# Minibinder edits against shikimate kinase

The target is shikimate kinase from Gammaproteobacteria.

Target sequence: MSNTSKHHTESQDAAGFNIALIGMPGAGKSSIGRALAAGCGATFIDTDHLIESRHKASLQQLLQQYGYAALREWEEQEIFALNVEAGKPCIIATGGSAVYSDGAMRKLRDITTLVYLHISPATMIARVQAGDEHQRGLARPENQSLEQLYAEREPLYRAAATQIIHCDDMDVQAITSKLLNEISKPAAK

Starting binder sequence: MTNSDYNRELFPYLSLEDLRAYRAQIVEQLERVEADLGDPGNRRMAATFREIIADADAEIARLQ

Folding the sequences together gives this model.
């Protein structure tokens, strides 16, 4: 009797189905992630919510009390703690600063298709300025301009991701449909 | 889009002073990832950072 067949049927299918979203503030990570999960019957995970659950406080309260460096460390830890199961697809929305952790990005690439939701500098600035409380509550160094924030993070997202979606002229539904089509495609012939 | 397309989209938002600071930041990031090129992600990041530095140098030269 041989047990060799048992080792060939696992996890690759689950990893190919899971998606993690990275990108600038205003890219729509949470809204697109929720819509995508609903559309494909996947679990939606938001790392900001994981931090809030673990620490029993809002991100704004935690940022105010412990600072931006603590939030970055906690998000890294939540990503390291993620477990995905075969046959249970999940969509993961990340915080904007997760990209500073090489280890977190490696983990996400190992267990998901890591998708960068790209928006232009103009689009990011316009959307952040339209949402005044988000602009004031962004986790970033004091006195950093939105242009400087964009310049600092954009190359990290671009370098970390396995796939990029250009979202500037697309609404949430169009982006969601594009992603649903990508995950529904059979393997190339 | 190529890496240069992204850089050309960004550079108009930076003053010459900001662009020089940005270039210096990317050099620091390149040094960090070059410390462990056994990691395929670090190799990809290094390639991206080198392209950014080259494009930033060209733009700085153009503006001087």
């Amino acid at each position: 009797m041989s047990n060799t067949s048992k080792h060939h049927t696992e996890s690759q299918d689950a990893a190919g189905f899971n998606i993690a979203l990275i990108g600038m503030p205003g890219a729509g990570k949470s809204s697109i992630g929720r819509a995508l999960a609903a559309g494909c019957g996947a679990t939606f995970i938001d790392t900001d919510h994981l931090i809030e659950s673990r620490h029993k406080a809002s991100l704004q309260q935690l940022l105010q009390q412990y600072g931006y460096a603590a939030l970055r460390e906690w998000e890294e830890q939540e990503i390291f703690a993620l477990n995905v199961e075969a046959g249970k697809p999940c969509i993961i929305a990340t915080g904007g600063s997760a990209v500073y952790s090489d280890g977190a990005m490696r983990k996400l690439r190992d267990i998901t298709t890591l998708v960068y939701l790209h928006i232009s500098p103009a689009t990011m600035i316009a959307r952040v300025q339209a949402g005044d409380e988000h602009q004031r509550g962004l986790a970033r160094p004091e006195n950093q301009s939105l242009e400087q924030l964009y310049a600092e993070r954009e190359p990290l997202y671009r370098a970390a991701a396995t796939q990029i979606i250009h979202c500037d002229d697309m609404d949430v539904q169009a982006i969601t449909s594009k992603l649903l089509n990508e995950i529904s495609k059979p393997a190339a012939k | 889009m190529t890496n240069s397309d992204y850089n050309r989209e960004l550079f108009p938002y930076l003053s010459l002073e900001d662009l020089r600071a940005y270039r210096a930041q990317i050099v620091e990031q390149l040094e960090r990832v070059e410390a462990d090129l056994g990691d395929p992600g670090n190799r990809r990041m290094a390639a991206t950072f080198r392209e950014i530095i080259a494009d930033a140098d060209a733009e700085i030269a153009r503006l001087q």

All structures and binding outcomes described here come from computation, and none has been measured.

## Round 1: M1R

The binder's N-terminal M1, which rests against target H166, becomes arginine. The variant ranks higher than the starting design and becomes the incumbent. R1 lies against the same histidine, so the contacts do not explain the gain.

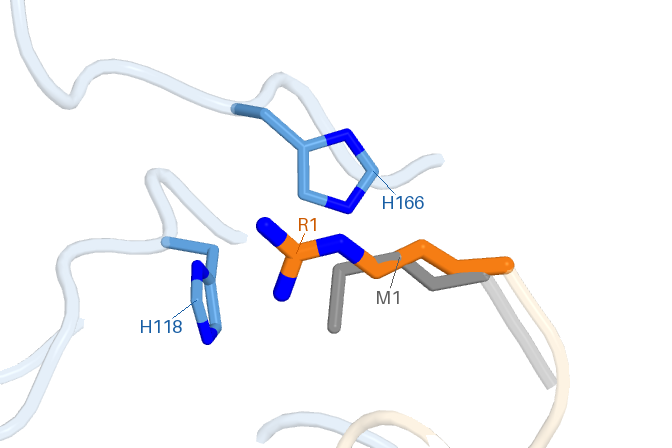
M1R beside target H118 and H166, with the old side chain in gray, the new one in orange and target residues in blue. Throughout, dashed lines are the polar contacts of just the one model drawn; some don't hold up in repeat predictions, and the text doesn't count them.

## Round 2: E9K

E9K reverses a charge in the binder's first helix, where the glutamate touches target S120 and P121. Predicted affinity decreases, and E9 stays. The lysine only grazes those residues, although binder F49 gains contact with target A159. A looser local fit or the positive charge may be responsible.

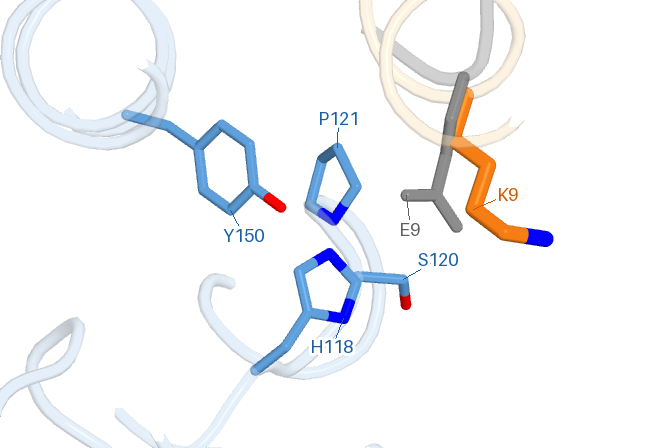
E9K with target H118, S120, P121 and Y150.

## Round 3: I52E

In the binder's third helix, I52 sits against target P155 and is changed to glutamate. By the model, this variant is less likely to bind, and it is dropped. E52 forms a salt bridge with target R158, but the pose shifts: binder N3 and Y6 rearrange their contacts, and R1 leaves target H166. The new ion pair apparently cannot repay the lost nonpolar contact and the displacement.

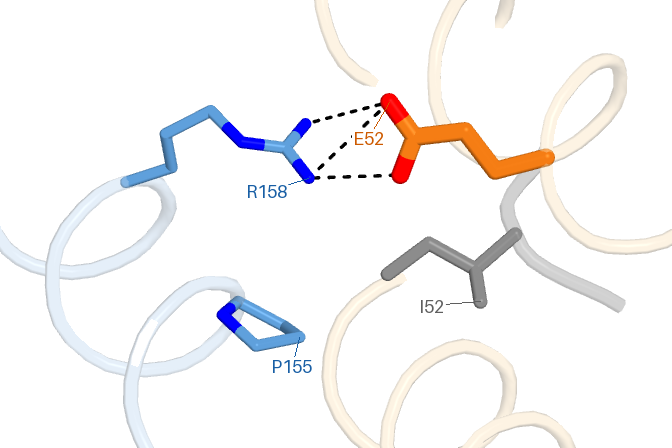
I52E with target P155 and R158.

## Round 4: E9Y

Binder E9, next to target S120 and P121, now becomes tyrosine. The design ranks far lower, so the incumbent stands. The model cannot place this variant reliably, leaving no contacts to interpret. Since lysine also falls short, the site may prefer glutamate's charge or have little room for larger side chains.

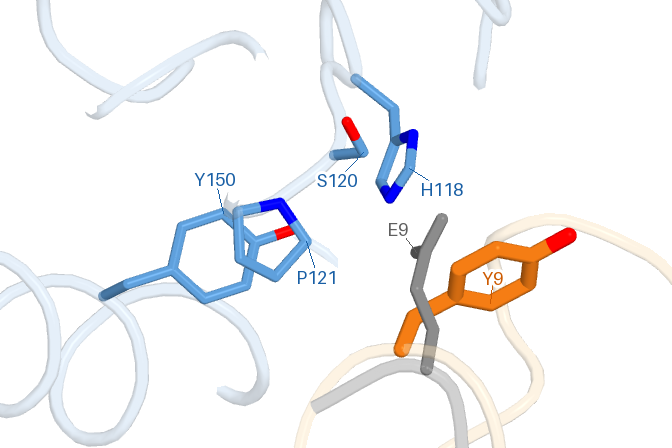
E9Y laid onto the earlier design's pose, with target H118, S120, P121 and Y150.

## Round 5: G41F

G41F adds an aromatic side chain to the binder's third helix, where glycine only brushes target R109. The edit is predicted to strengthen binding and joins M1R in the incumbent. F41 lies against target R109 and A160, while binder F49 gains contact with target A159. The ring probably covers surface that glycine leaves open, and arginine's long, flat-ended side chain is a suitable partner for it.

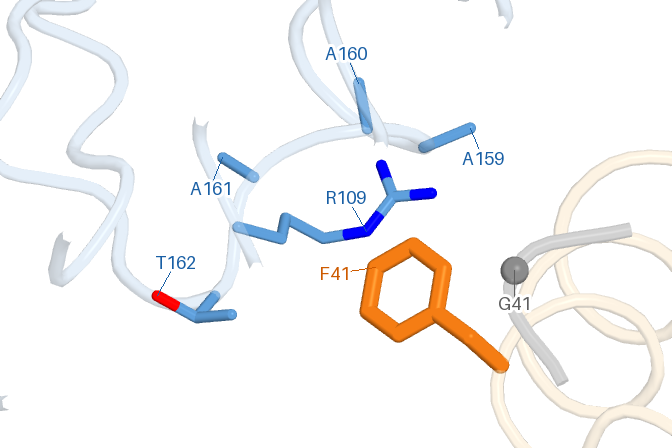
G41F with target R109, A159, A160, A161 and T162.

## Round 6: N7D

N7, in the binder's first helix, hydrogen-bonds to target R158 and is replaced by aspartate. The variant is much less likely to bind, by the model, and is discarded. No dependable pose emerges. An acid might seem a natural partner for arginine, but target E154 is also nearby, so charge repulsion is one possible cause.

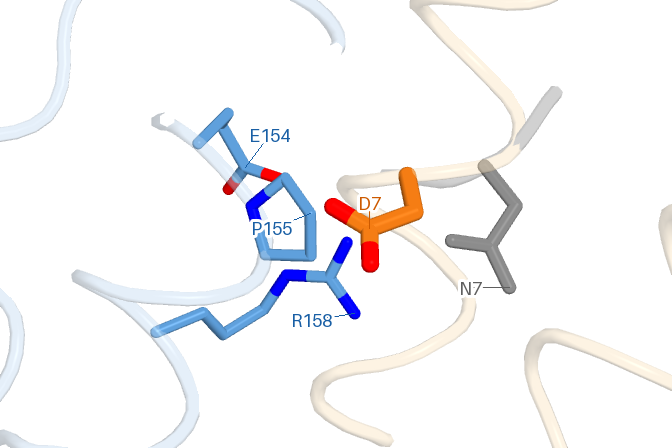
N7D laid onto the earlier design's pose, with target E154, P155 and R158.

## Round 7: L14N and R44I

This round combines L14N and R44I. Binder L14 contacts target A151 from a loop, and binder R44 hydrogen-bonds to the backbone of target A161. The pair is computed to be unfavorable, and neither edit is kept.

N14 has no lasting target contact, and I44 leans on target R109 in place of the hydrogen bond. The pose moves, giving binder Q25 and F41 new contacts but separating R1, N3 and Y6 from target H166, R158 and H118, respectively. Either edit could be at fault.

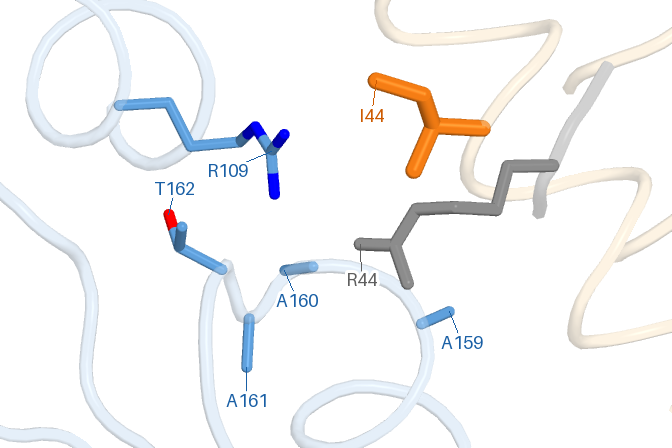
R44I with target R109, A159, A160, A161 and T162.

## Round 8: Y22F and M45R

Y22F removes a hydroxyl from the binder's second helix, where the ring covers target A151 and P155. It comes with M45R, at a third-helix position touching target A159. Predicted affinity increases, and both edits enter the incumbent.

F22 keeps the same partners, whose nonpolar side chains plausibly suit a ring without a polar tip. R45 retains A159 and adds a salt bridge to target D102. Binder F41 also reaches target M105 and R106, while binder R44 comes near the like-charged target R109. This round alone cannot divide the credit.

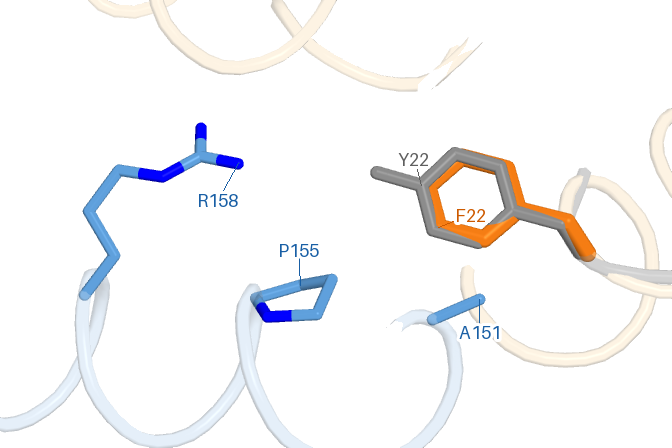
Y22F with target A151, P155 and R158.

## Round 9: L14I

Binder L14, against target A151, is exchanged for its isomer isoleucine. The ranking is essentially unchanged, and leucine stays. I14 touches target E147 as well as A151, and binder D18 settles against target Q148. Either aliphatic shape seems adequate here, with no evident return on the added contacts.

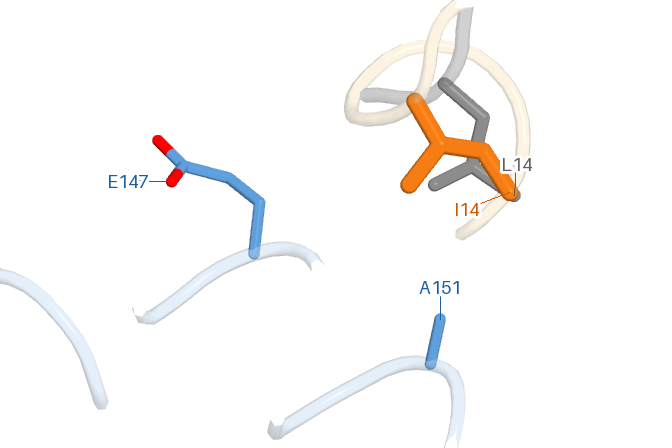
L14I with target E147 and A151.

## Round 10: R45Q

R45Q neutralizes the binder arginine that pairs with target D102 and touches target A159. Predicted affinity holds about level, so the incumbent is retained. Q45 keeps the A159 contact without the salt bridge. The ion pair therefore appears to add little, perhaps because water competes well for surface charges.

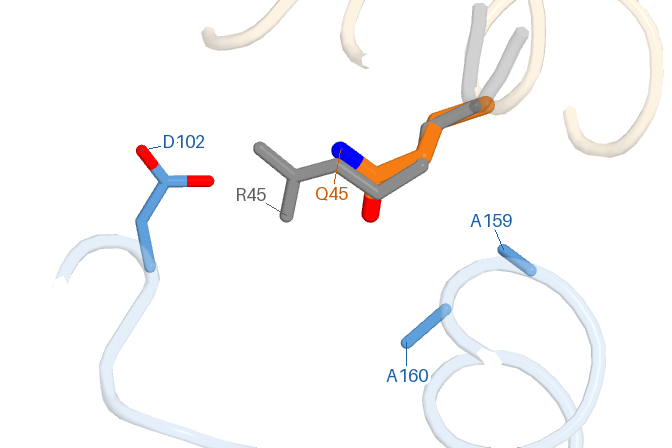
R45Q with target D102, A159 and A160.

## Round 11: Y6R and R45Y

Y6R and R45Y are made together. In the binder's first helix, Y6 nestles among target H118, R158, I164 and H166 and hydrogen-bonds to H166, while binder R45 contacts target D102 and A159. The combination is predicted to weaken binding greatly and is rejected.

R6 keeps the hydrogen bond and the R158 contact but loses the broader fit, and binder E9 parts from target S120 and P121. Y45 touches only A159. Because round 10 gives up the salt bridge without penalty, Y6R is the likelier cause, though the edits are not separated.

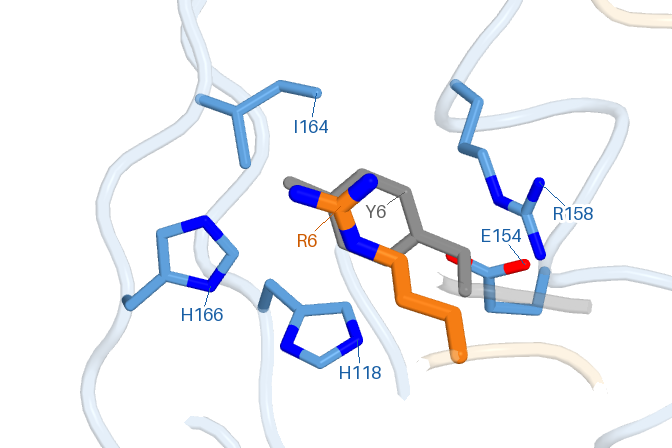
Y6R with target H118, E154, R158, I164 and H166.

## Round 12: N7S

Serine replaces binder N7, the hydrogen-bond partner of target R158. The variant ranks about even with the incumbent, which keeps N7. S7 makes no persistent target contact. Binder E9 gains a hydrogen bond to target H118, while binder Y6 and I52 lose target I164 and P155, respectively. The N7 bond looks dispensable, suggesting that aspartate's penalty in round 6 comes from the charge it introduces.

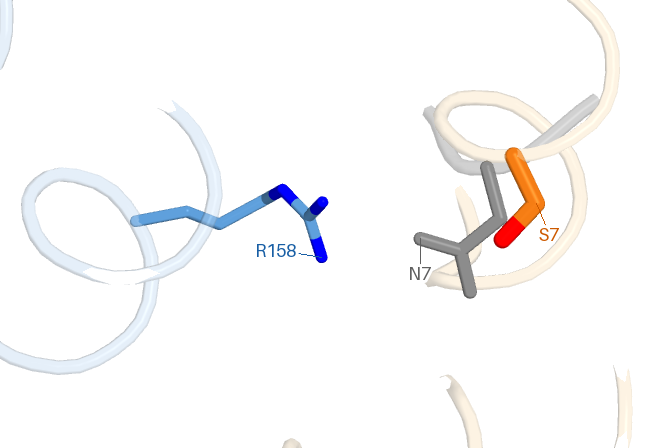
N7S with target R158.

## Round 13: F49Y

F49Y adds a hydroxyl to a ring in the binder's third helix that lies across target L156 and A159. The edit is computed to be roughly neutral and is not adopted. Y49 has the same partners, so the ring presumably supplies the contact and the hydroxyl is simply accommodated.

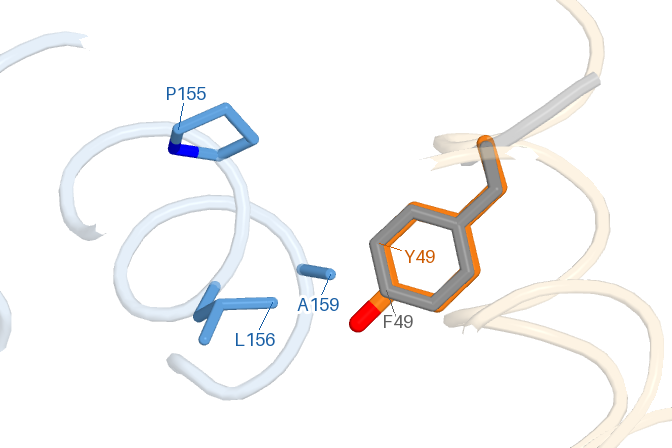
F49Y with target P155, L156 and A159.

## Round 14: N7Y and I26F

N7Y and I26F each introduce an aromatic ring. Binder N7 hydrogen-bonds to target R158, and I26, in the binder's second helix, meets target P155. Predicted affinity decreases sharply, and both edits are discarded. The model finds no trustworthy arrangement for the complex. Crowding at either site is plausible, but neither ring can be singled out.

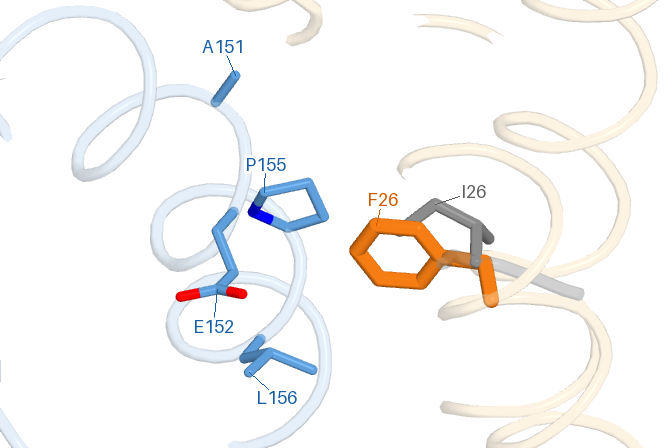
I26F with target A151, E152, P155 and L156.

## Round 15: D18E

D18E lengthens an acidic side chain in the binder's second helix that only skims target Q148. By the model, binding is about as likely as before, and D18 remains. E18 reaches far enough to hydrogen-bond to Q148. Such a bond may do little more than replace bonds to water.

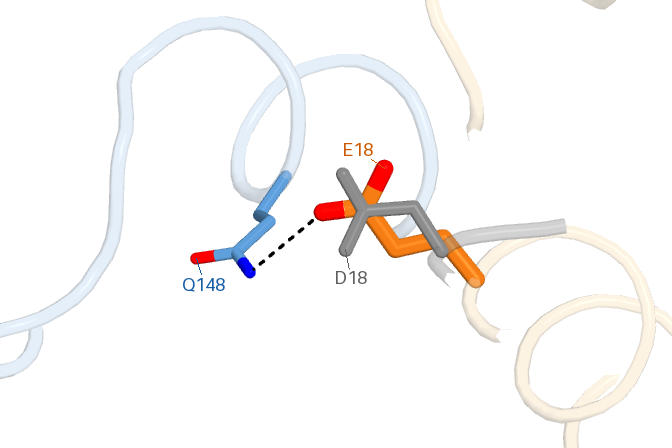
D18E with target Q148.

## Round 16: F22M

Binder F22, which covers target A151 and P155, becomes methionine. There is no appreciable change in rank, and the incumbent keeps F22. M22 holds A151 but loses P155, while binder D18 gains contact with target Q148. An aromatic ring thus seems optional, and nonpolar character may be what phenylalanine and methionine both offer over tyrosine.

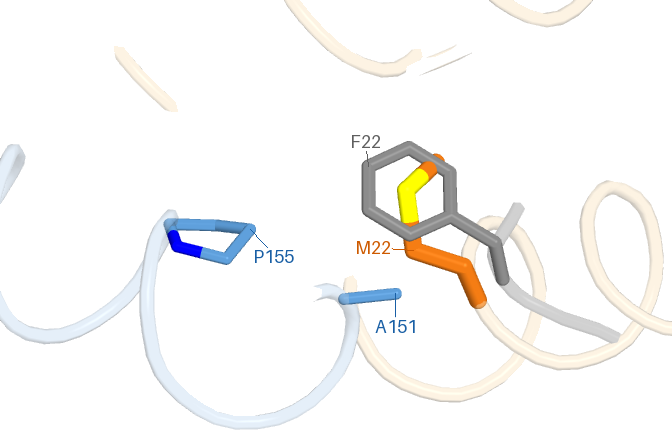
F22M with target A151 and P155.

## Round 17: R45M

R45M restores the binder's original methionine where arginine engages target D102 and A159. Predicted affinity is about the same, and R45 is kept.

M45 touches A159 alone, and binder R32 rests against D102. Binder F41 loses target M105 and R106, while binder R44 no longer sits close to target R109. This variant differs from the round 5 design only by Y22F, so that edit probably accounts for most of the gain in round 8.

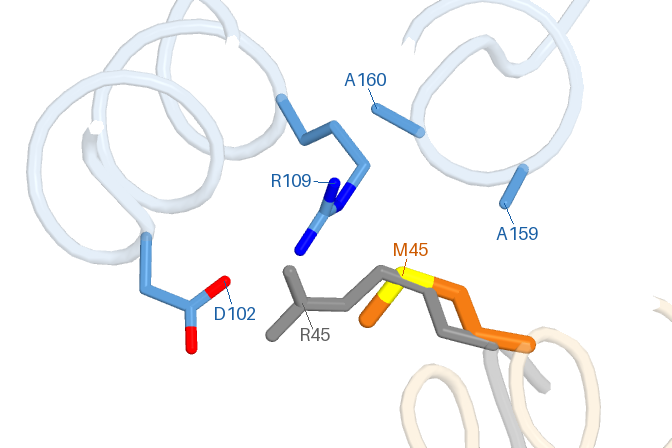
R45M with target D102, R109, A159 and A160.

## The best design

The best design is the round 8 incumbent, carrying M1R, Y22F, G41F and M45R. It ranks far higher than the starting binder, and its interface is predicted with confidence.

Final binder sequence: RTNSDYNRELFPYLSLEDLRAFRAQIVEQLERVEADLGDPFNRRRAATFREIIADADAEIARLQ

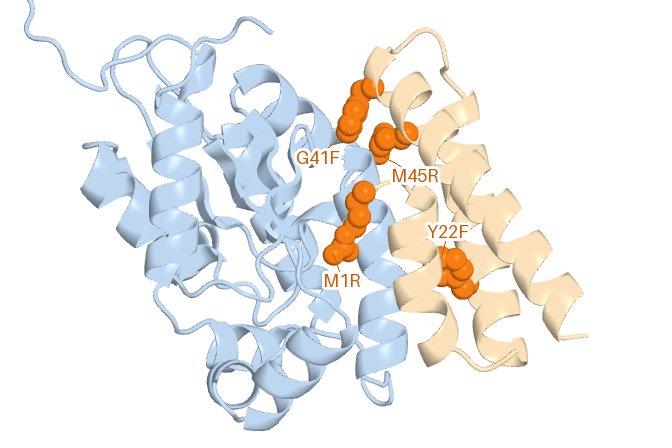
The final complex, with the target in pale blue, the binder in pale orange and side chains that differ from the start as orange spheres.

## What the predictions favor against this target

The predictions favor nonpolar coverage of the helical target surface formed by A151, P155, L156 and A159. Binder L10, L14, F22, I26, F49 and I52 supply it. Position 14 accepts leucine or isoleucine, position 22 phenylalanine or methionine, and position 49 phenylalanine or tyrosine. Beside this patch, phenylalanine at binder position 41 is preferred to glycine and reaches target R109 and A160.

The binder's first helix appears to need a close fit. Y6 spans target H118, R158, I164 and H166, and is best retained, although it is changed only alongside another edit. Glutamate is preferred at binder position 9, and a small, neutral polar residue suits position 7. Just ahead of the helix, arginine outranks methionine at position 1 for unclear reasons.

The model disfavors acids at binder positions 7 and 52 despite the nearby target R158, and lysine or tyrosine at position 9. The pairs L14N with R44I, Y6R with R45Y, and N7Y with I26F are also unfavorable. Extra polar links from binder position 18 to target Q148, or from position 45 to target D102, bring little predicted benefit and are not worth trading nonpolar contact to obtain.